Side-chain changes in a minibinder against an Actinomycetota carrier domain-containing protein

The target was a carrier domain-containing protein from an Actinomycetota bacterium.

Target sequence: MSVDVNAILELMVAELDLDEGEIEPTSTMDEVENWDSLGHLRVCMALEAAHGVKIPMEKVPELVSVPAIVAFLENT

Starting minibinder, 71 residues: MPLSAAENFEEFERLLREGEDVEEALEYLREFAKQMGLEPFFREFEKLSKTQLKKNADEIIEIAKYFFGLQ

This is the structural model for those sequences.
């Protein structure tokens, strides 16, 4: 599907309770303090709801960067 | 006698909401996931810290229900 990177960032700001600038199109999970294990599950649920997709269980631990999330959605 | 999948999930919920034996609660969730053929997904829950488990029981239960296909 066509992916709007800014929409992904806005979703993550809301789900992870981030300040502006805490996440960028190149950010990884280990660089973003509030992107912890519970936050990650919350983001995955929100991504499924917002995009009408199912994330395979094996992919959940792999979607640990904004580029990885964008790539997954583009290939869905 | 081994618990059923439903009984294991109920024990997970009970112990997690009580907030005292959260590591034991995860062992019930592990056994539930094994019985459902979804043990690889349990590994995401295993990453949760003891503090997160104690502070966020209701949210974690709802997330588990969502990903394991329970209501």
């Amino acid at each position: 599907m066509s992916v709007d990177v800014n929409a992904i960032l806005e979703l993550m700001v809301a789900e992870l309770d981030l300040d502006e600038g805490e996440i960028e199109p190149t950010s990884t999970m280990d660089e973003v303090e509030n992107w912890d294990s519970l936050g990650h599950l919350r983001v995955c649920m929100a991504l499924e709801a917002a995009h009408g997709v199912k994330i395979p269980m094996e992919k959940v631990p792999e979607l640990v960067s904004v580029p990885a999330i964008v790539a997954f959605l583009e290939n869905t | 006698m081994p618990l059923s999948a439903a009984e294991n999930f109920e024990e997970f919920e009970r112990l997690l909401r009580e907030g005292e034996d959260v590591e034991e609660a995860l062992e019930y969730l592990r056994e539930f996931a094994k019985q459902m053929g979804l043990e690889p997904f349990f590994r995401e829950f295993e990453k949760l810290s003891k503090t997160q488990l104690k502070k966020n029981a209701d949210e974690i239960i709802e997330i588990a229900k969502y990903f394991f296909g329970l209501q």

All structures were computed, and the effect of each change was inferred from those predictions rather than measured.

The first variant, K47Y, was predicted to impair binding severely compared with the starting design. Lys47, in the binder's third helix, only grazed target Ser37 and Pro61, and the tyrosine kept just the faint contact with Ser37. The change removed a positive charge and put a rigid ring at the edge of the interface, but such light contacts do not explain so large an effect.

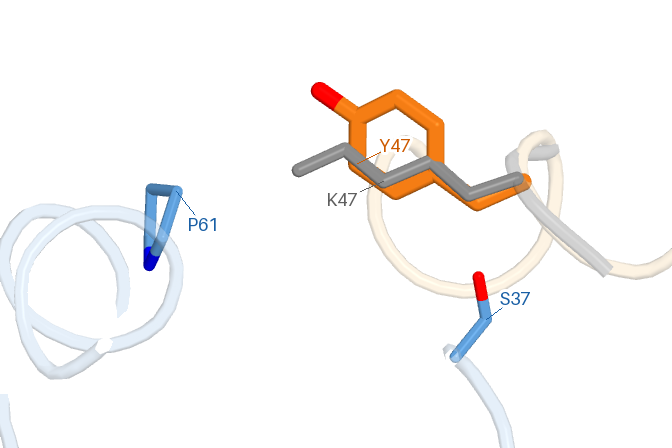
K47Y near target Ser37 and Pro61, with the old side chain in gray, the new one in orange and target residues in blue. Here and below, any dashes link polar atoms that lie close in one sampled model; some don't hold up in repeat predictions, and the text doesn't count them.

F67D, in the binder's fourth helix, also brought a large predicted loss of binding. Phe67 had rested against target Leu41 and Met45. The aspartate gave up that packing and placed a negative charge near target Glu48, while the neighboring binder Tyr66 lost its hydrogen bond to the same glutamate. Binder Leu48 picked up a contact with target Leu41, but the lost hydrophobic cover and the charge repulsion probably far outweighed it.

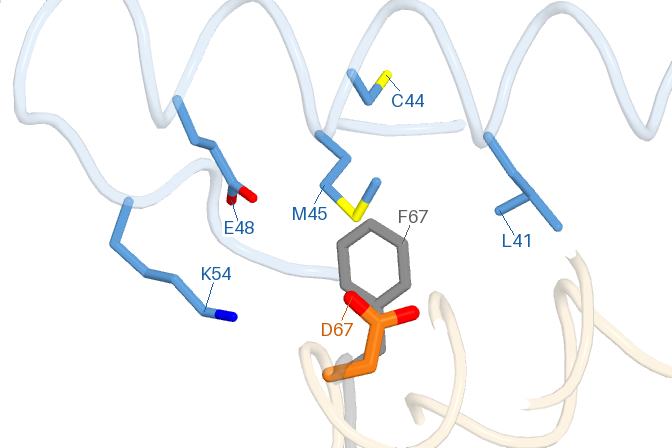
F67D with target Leu41, Cys44, Met45, Glu48 and Lys54.

With E44H, in the third helix, binding was predicted to be much weaker. Binder Glu44 lay against target Leu41, Val60 and Pro61, and the histidine reached the same nonpolar group. The contacts therefore offer no clear cause, although a stiff, polar ring may have suited that surface less well than the flexible stem of glutamate.

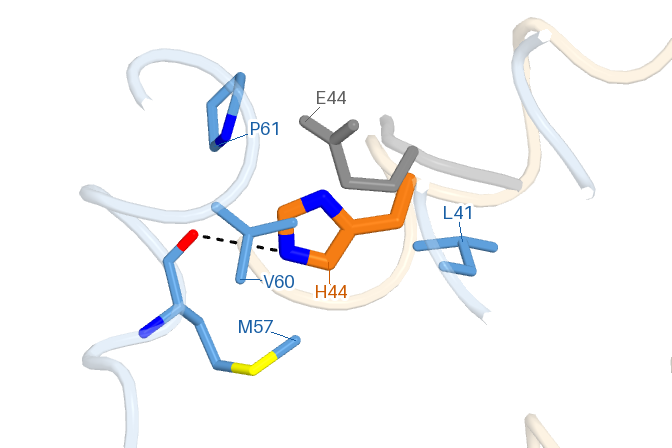
E44H with target Leu41, Met57, Val60 and Pro61.

K47R was predicted to impair binding. Arginine preserved both the positive charge of binder Lys47 and its glancing contacts with target Ser37 and Pro61. Charge alone was apparently not enough to stand in for lysine, and the contacts do not show what else mattered.

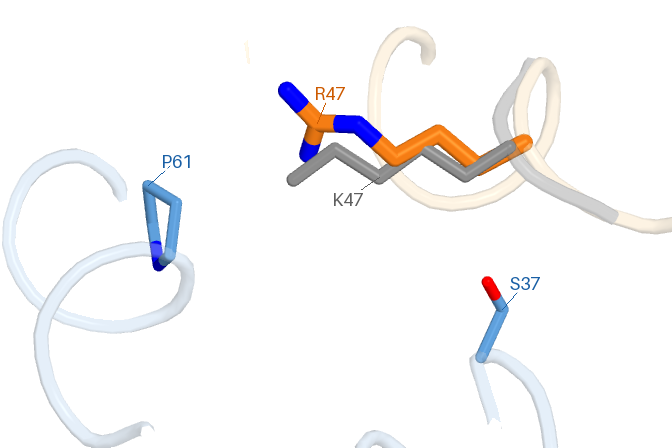
K47R beside target Ser37 and Pro61.

Predicted binding also fell with E59L, in the fourth helix. Binder Glu59 had leaned on target Leu38 and formed a salt bridge with target Arg42. Leucine maintained the nonpolar contact but could not pair with the arginine, which suggests that the carboxylate was the valuable part of this side chain.

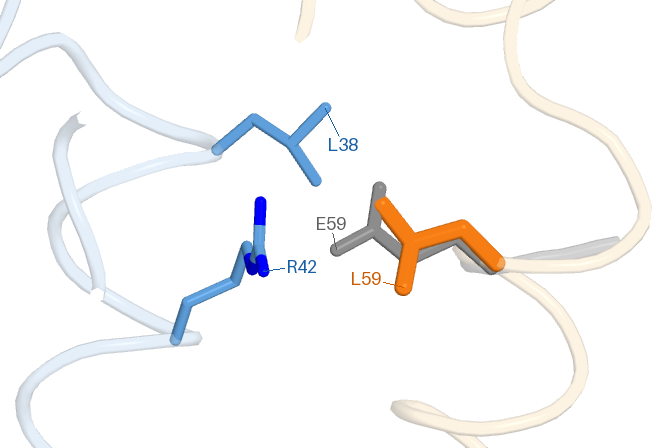
E59L beside target Leu38 and Arg42.

K47W weakened predicted binding as well. Like tyrosine, the tryptophan brushed target Ser37 and lost the light touch that binder Lys47 had on target Pro61. Its large ring found no real packing in return. Lysine thus fared better than either aromatic residue or arginine, for reasons that these sparse contacts leave open.

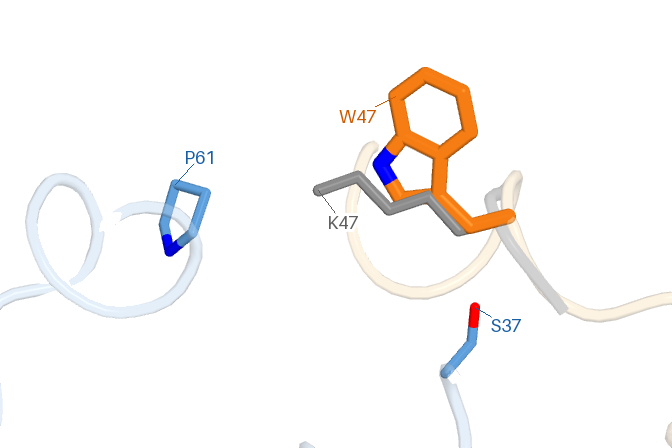
K47W beside target Ser37 and Pro61.

The E59P variant was predicted to bind less well than the starting design. Both the salt bridge to target Arg42 and the packing against target Leu38 disappeared, leaving the proline in only marginal contact with the arginine. Proline can also strain a helix, but the missing charge pair was a plausible cause shared with E59L.

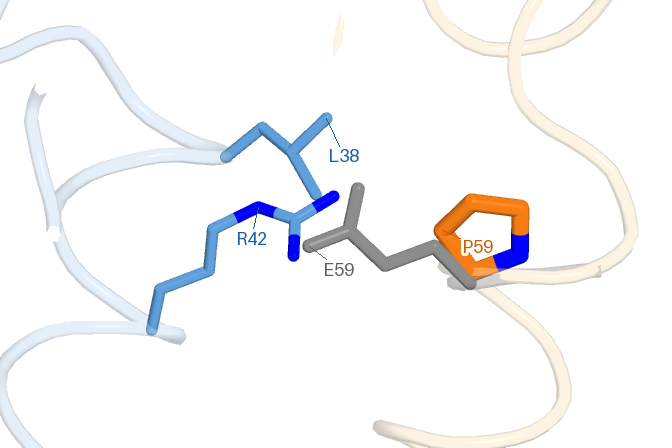
E59P with target Leu38 and Arg42.

Q52E, early in the fourth helix, left predicted binding essentially unchanged. Binder Gln52 had made a hydrogen bond to target Asp36. The glutamate instead bonded to the backbone of target Leu38 and packed against that residue, at the price of bringing its negative charge close to Asp36. The gains and the repulsion may have canceled out, and the change was not kept.

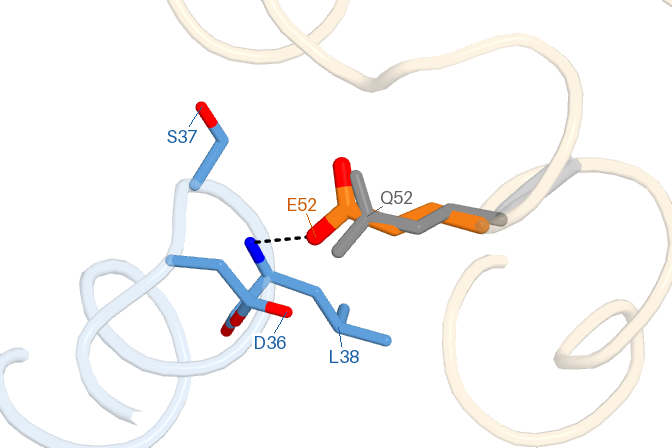
Q52E with target Asp36, Ser37 and Leu38.

I63F made no appreciable difference to predicted binding. Binder Ile63, in the fourth helix, already covered target Leu41 and Met45. Phenylalanine extended that reach to target Leu38 and Arg42, and binder Leu48 gained a contact with target Leu41. There was evidently room for a larger hydrophobic residue, but isoleucine may already have supplied the packing that mattered. The starting design remained the current lead.

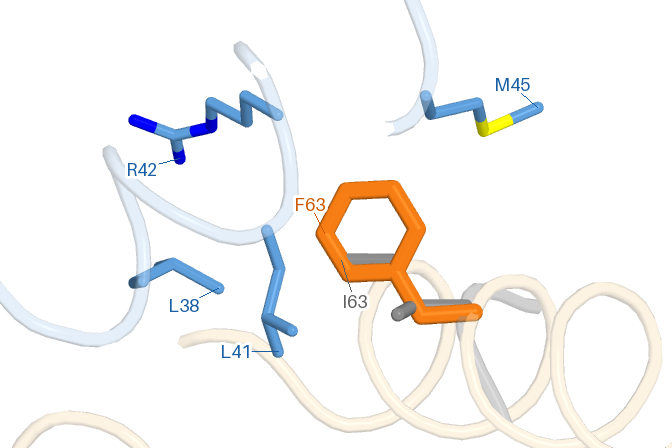
I63F with target Leu38, Leu41, Arg42 and Met45.

E44L was predicted to improve binding. Where binder Glu44 had lain against target Leu41, Val60 and Pro61, the leucine settled against target His40 and Pro61, and its backbone formed a hydrogen bond to target Ser37. Elsewhere, binder Phe41 gained packing against target Leu41, and binder Phe68 reached target Met57.

A likely reading is that leucine spared the interface the cost of holding a carboxylate against a largely nonpolar surface and let the neighboring side chains fit more closely. Removing the charge could not have been the whole story, since histidine had fared so poorly here, so aliphatic character or shape probably counted too. The E44L variant became the current lead.

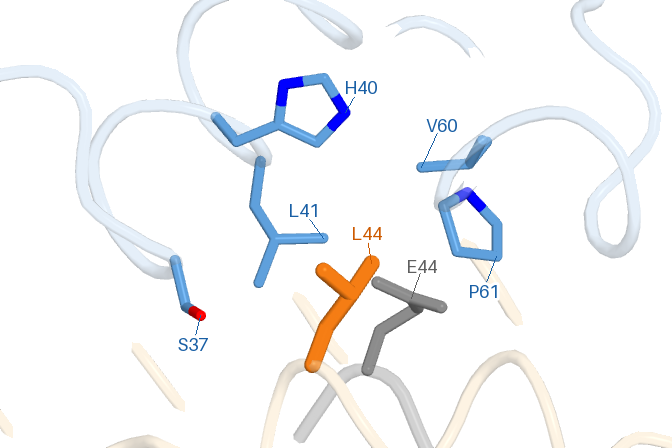
E44L with target Ser37, His40, Leu41, Val60 and Pro61.

Adding L48M to that lead improved predicted binding further. This binder position lies in the loop between the third and fourth helices, and methionine sat against target Ser37 and Leu38 just as leucine had. The new contact appeared nearby, where binder Leu44 now packed against target Ser37. Methionine is unbranched and more flexible than leucine, so it may have preserved the hydrophobic contact while letting Leu44 settle in. E44L + L48M was carried forward as the current lead.

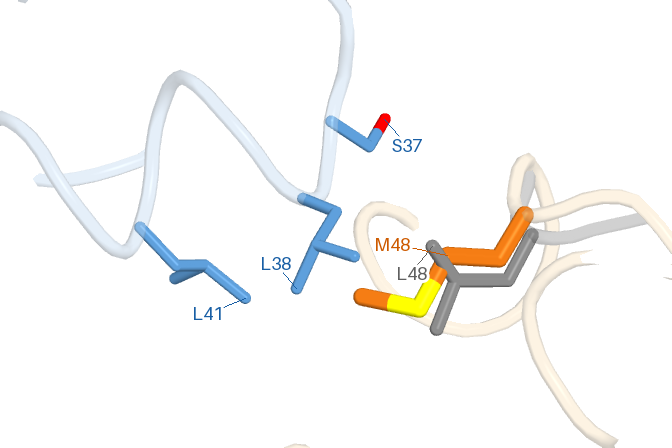
L48M with target Ser37, Leu38 and Leu41.

Against this lead, F41Y was predicted to impair binding sharply. Binder Phe41, in the third helix, had nestled among target Leu41, Met57 and Val60, whereas tyrosine retained only Met57. Binder Leu44 also lost its backbone hydrogen bond to target Ser37 and its packing against Ser37 and His40. New contacts from binder Pro40 to target Met57 and from binder Leu44 to target Val60 did not compensate. The added hydroxyl was probably hard to accommodate in this nonpolar patch, disturbing both the ring and its neighbors along the helix.

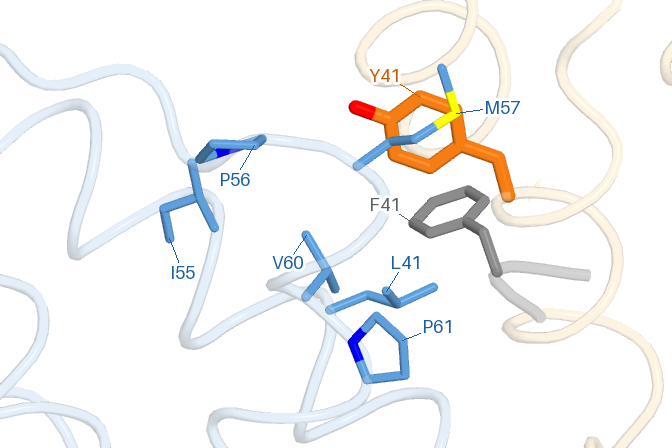
F41Y with target Leu41, Met57, Val60 and neighboring residues.

Y28H had a neutral predicted effect on binding. The position lies in the binder's second helix, and neither tyrosine nor histidine made any consistent contact with the target. That fits a residue with little direct part in the interface, and Tyr28 stayed.

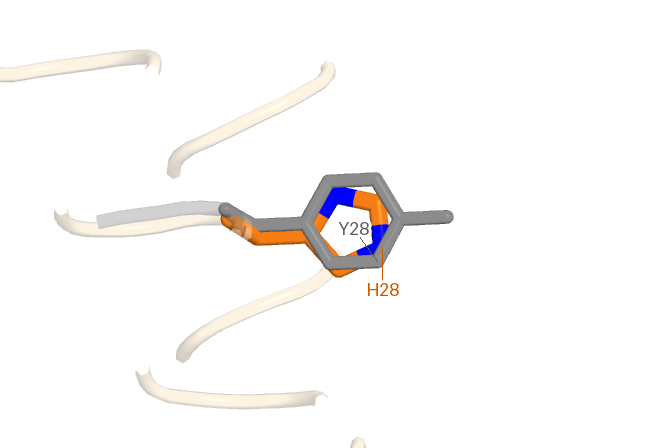
Y28H in the binder, with no target residue near enough to be drawn.

Predicted binding held about level with N56M. Binder Asn56, in the fourth helix, lay against target Leu38, and methionine did the same. The longer, more hydrophobic side chain found no additional partner, which may be why it offered no advantage. It was not adopted.

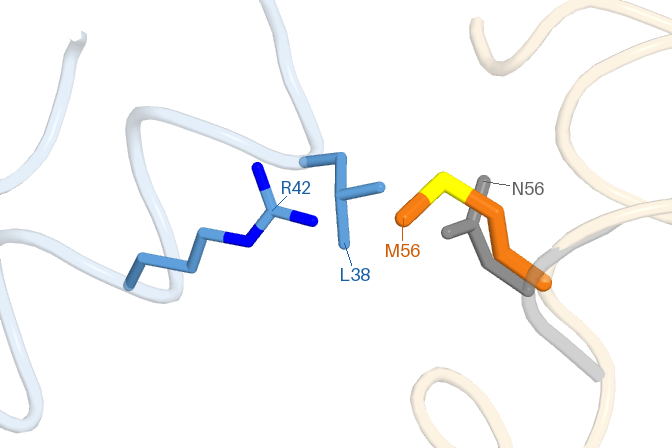
N56M beside target Leu38 and Arg42.

P40L was likewise predicted neither to improve nor to impair binding. Binder Pro40, near the start of the third helix, only skimmed target Pro61, and leucine made no firmer contact. Extra nonpolar bulk at this peripheral position seemed to have little to bury itself against, so the proline was retained.

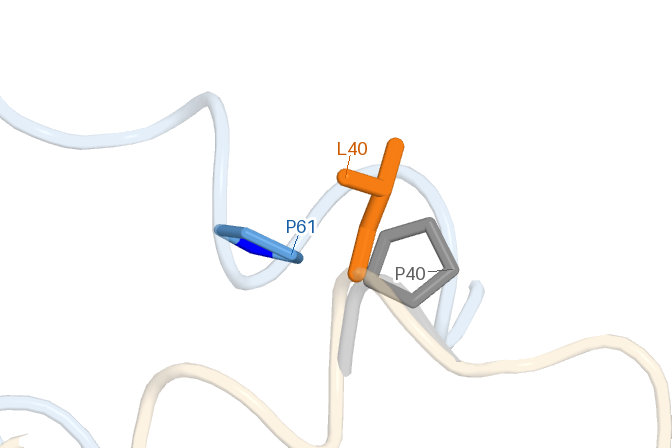
P40L beside target Pro61.

The G37A variant was expected to bind about as well as the current lead. Binder Gly37 sits in the loop leading into the third helix, and neither it nor alanine engaged the target persistently. The loop apparently tolerated a methyl group without benefiting from it, and the change was dropped.

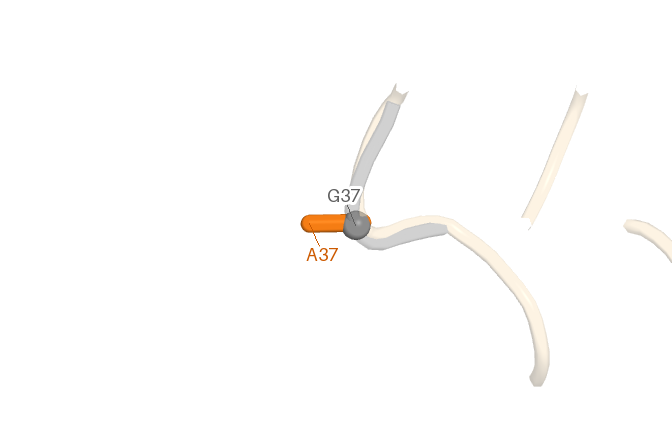
G37A in the binder, with no target residue close enough to appear.

L38G also left predicted binding about where it was. The binder's Leu38, at the start of the third helix, had packed against target Met57, which glycine hardly reached. Binder Leu44 and Phe67 both lost contact with target Leu41, while Phe67 gained target Val60 and binder Asn56 formed a hydrogen bond to target Arg42. These shifts may have balanced, or the leucine may have been dispensable because binder Phe41 and Phe68 also covered Met57. The lead kept its leucine.

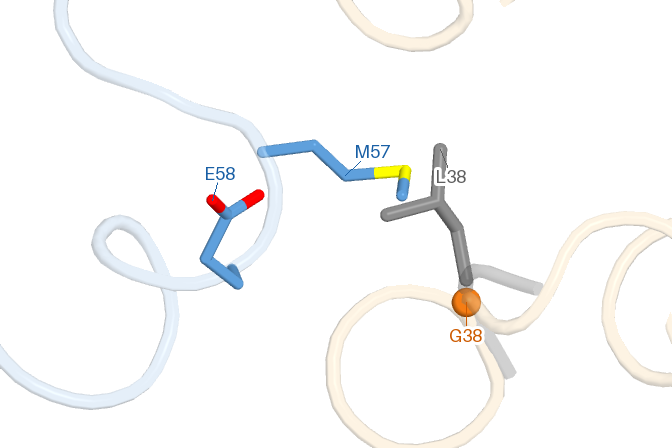
L38G beside target Met57 and Glu58.

E59R was predicted to impair binding. It replaced the salt bridge between binder Glu59 and target Arg42 with positive charges close together, and binder Asn56 lost its contact with target Leu38. Leucine, proline and arginine had each removed the salt bridge and each fared worse, which supports a preference for an acidic side chain here.

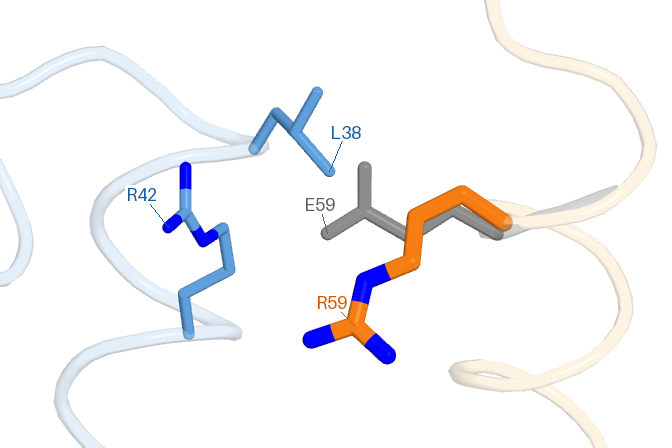
E59R with target Leu38 and Arg42.

F45P caused a steep drop in predicted binding. Binder Phe45 had rested on target Leu41 from within the third helix. With proline there, the binder could not be placed reliably on the target, so no new contacts can be described. Proline both removes the aromatic ring and lacks the backbone NH that helical hydrogen bonding needs, and either could have been responsible.

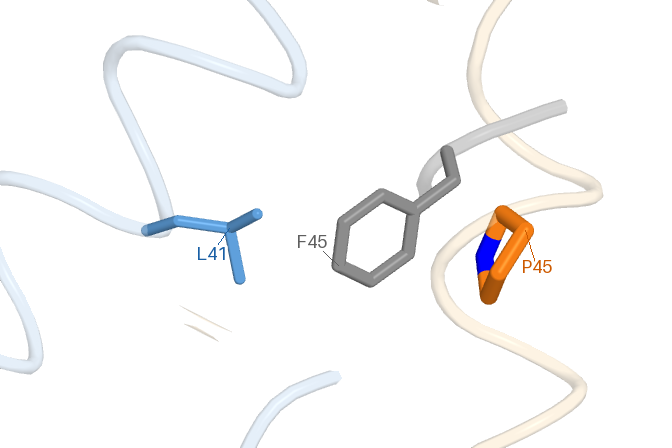
F45P beside target Leu41.

The best design overall was E44L + L48M. It was predicted to bind far better than the starting minibinder, and its interface was modelled with confidence.

Final sequence: MPLSAAENFEEFERLLREGEDVEEALEYLREFAKQMGLEPFFRLFEKMSKTQLKKNADEIIEIAKYFFGLQ

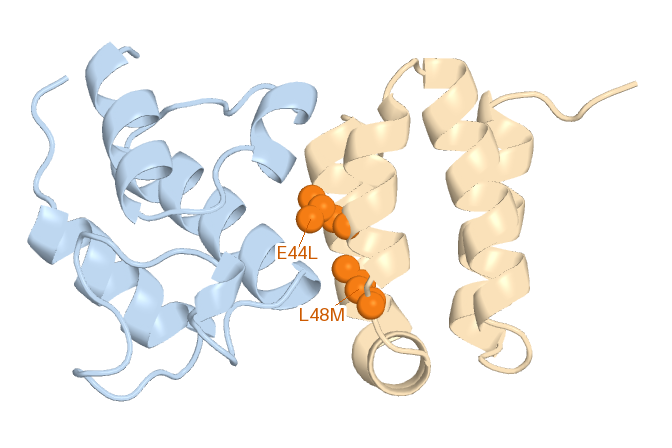
The final complex, with the target in pale blue, the binder in pale orange and the E44L + L48M side chains as orange spheres.

Taken together, the predictions favored a binder whose third and fourth helices covered the target's nonpolar surface around Leu41, Met45, Met57, Val60 and Pro61 with hydrophobic side chains. On the binder, that meant phenylalanine at 41, 45 and 67, supported by Phe68, and either isoleucine or phenylalanine at 63. Leucine at 44 and a flexible methionine at 48 were preferred beside target Ser37. Around that core, the models favored binder Glu59 paired with target Arg42, and they retained hydrogen bonds from binder Gln52 to target Asp36 and from binder Tyr66 to target Glu48.

The predictions argued against a hydroxyl on the ring at binder position 41, histidine at 44, proline at 45, aspartate at 67 and loss of the acid at 59. They also favored leaving binder Lys47 alone, despite its faint contacts. The changes tried at binder positions 28, 37, 38, 40, 52, 56 and 63 were tolerated without predicted benefit, so extra bulk or wider contact was not enough in itself.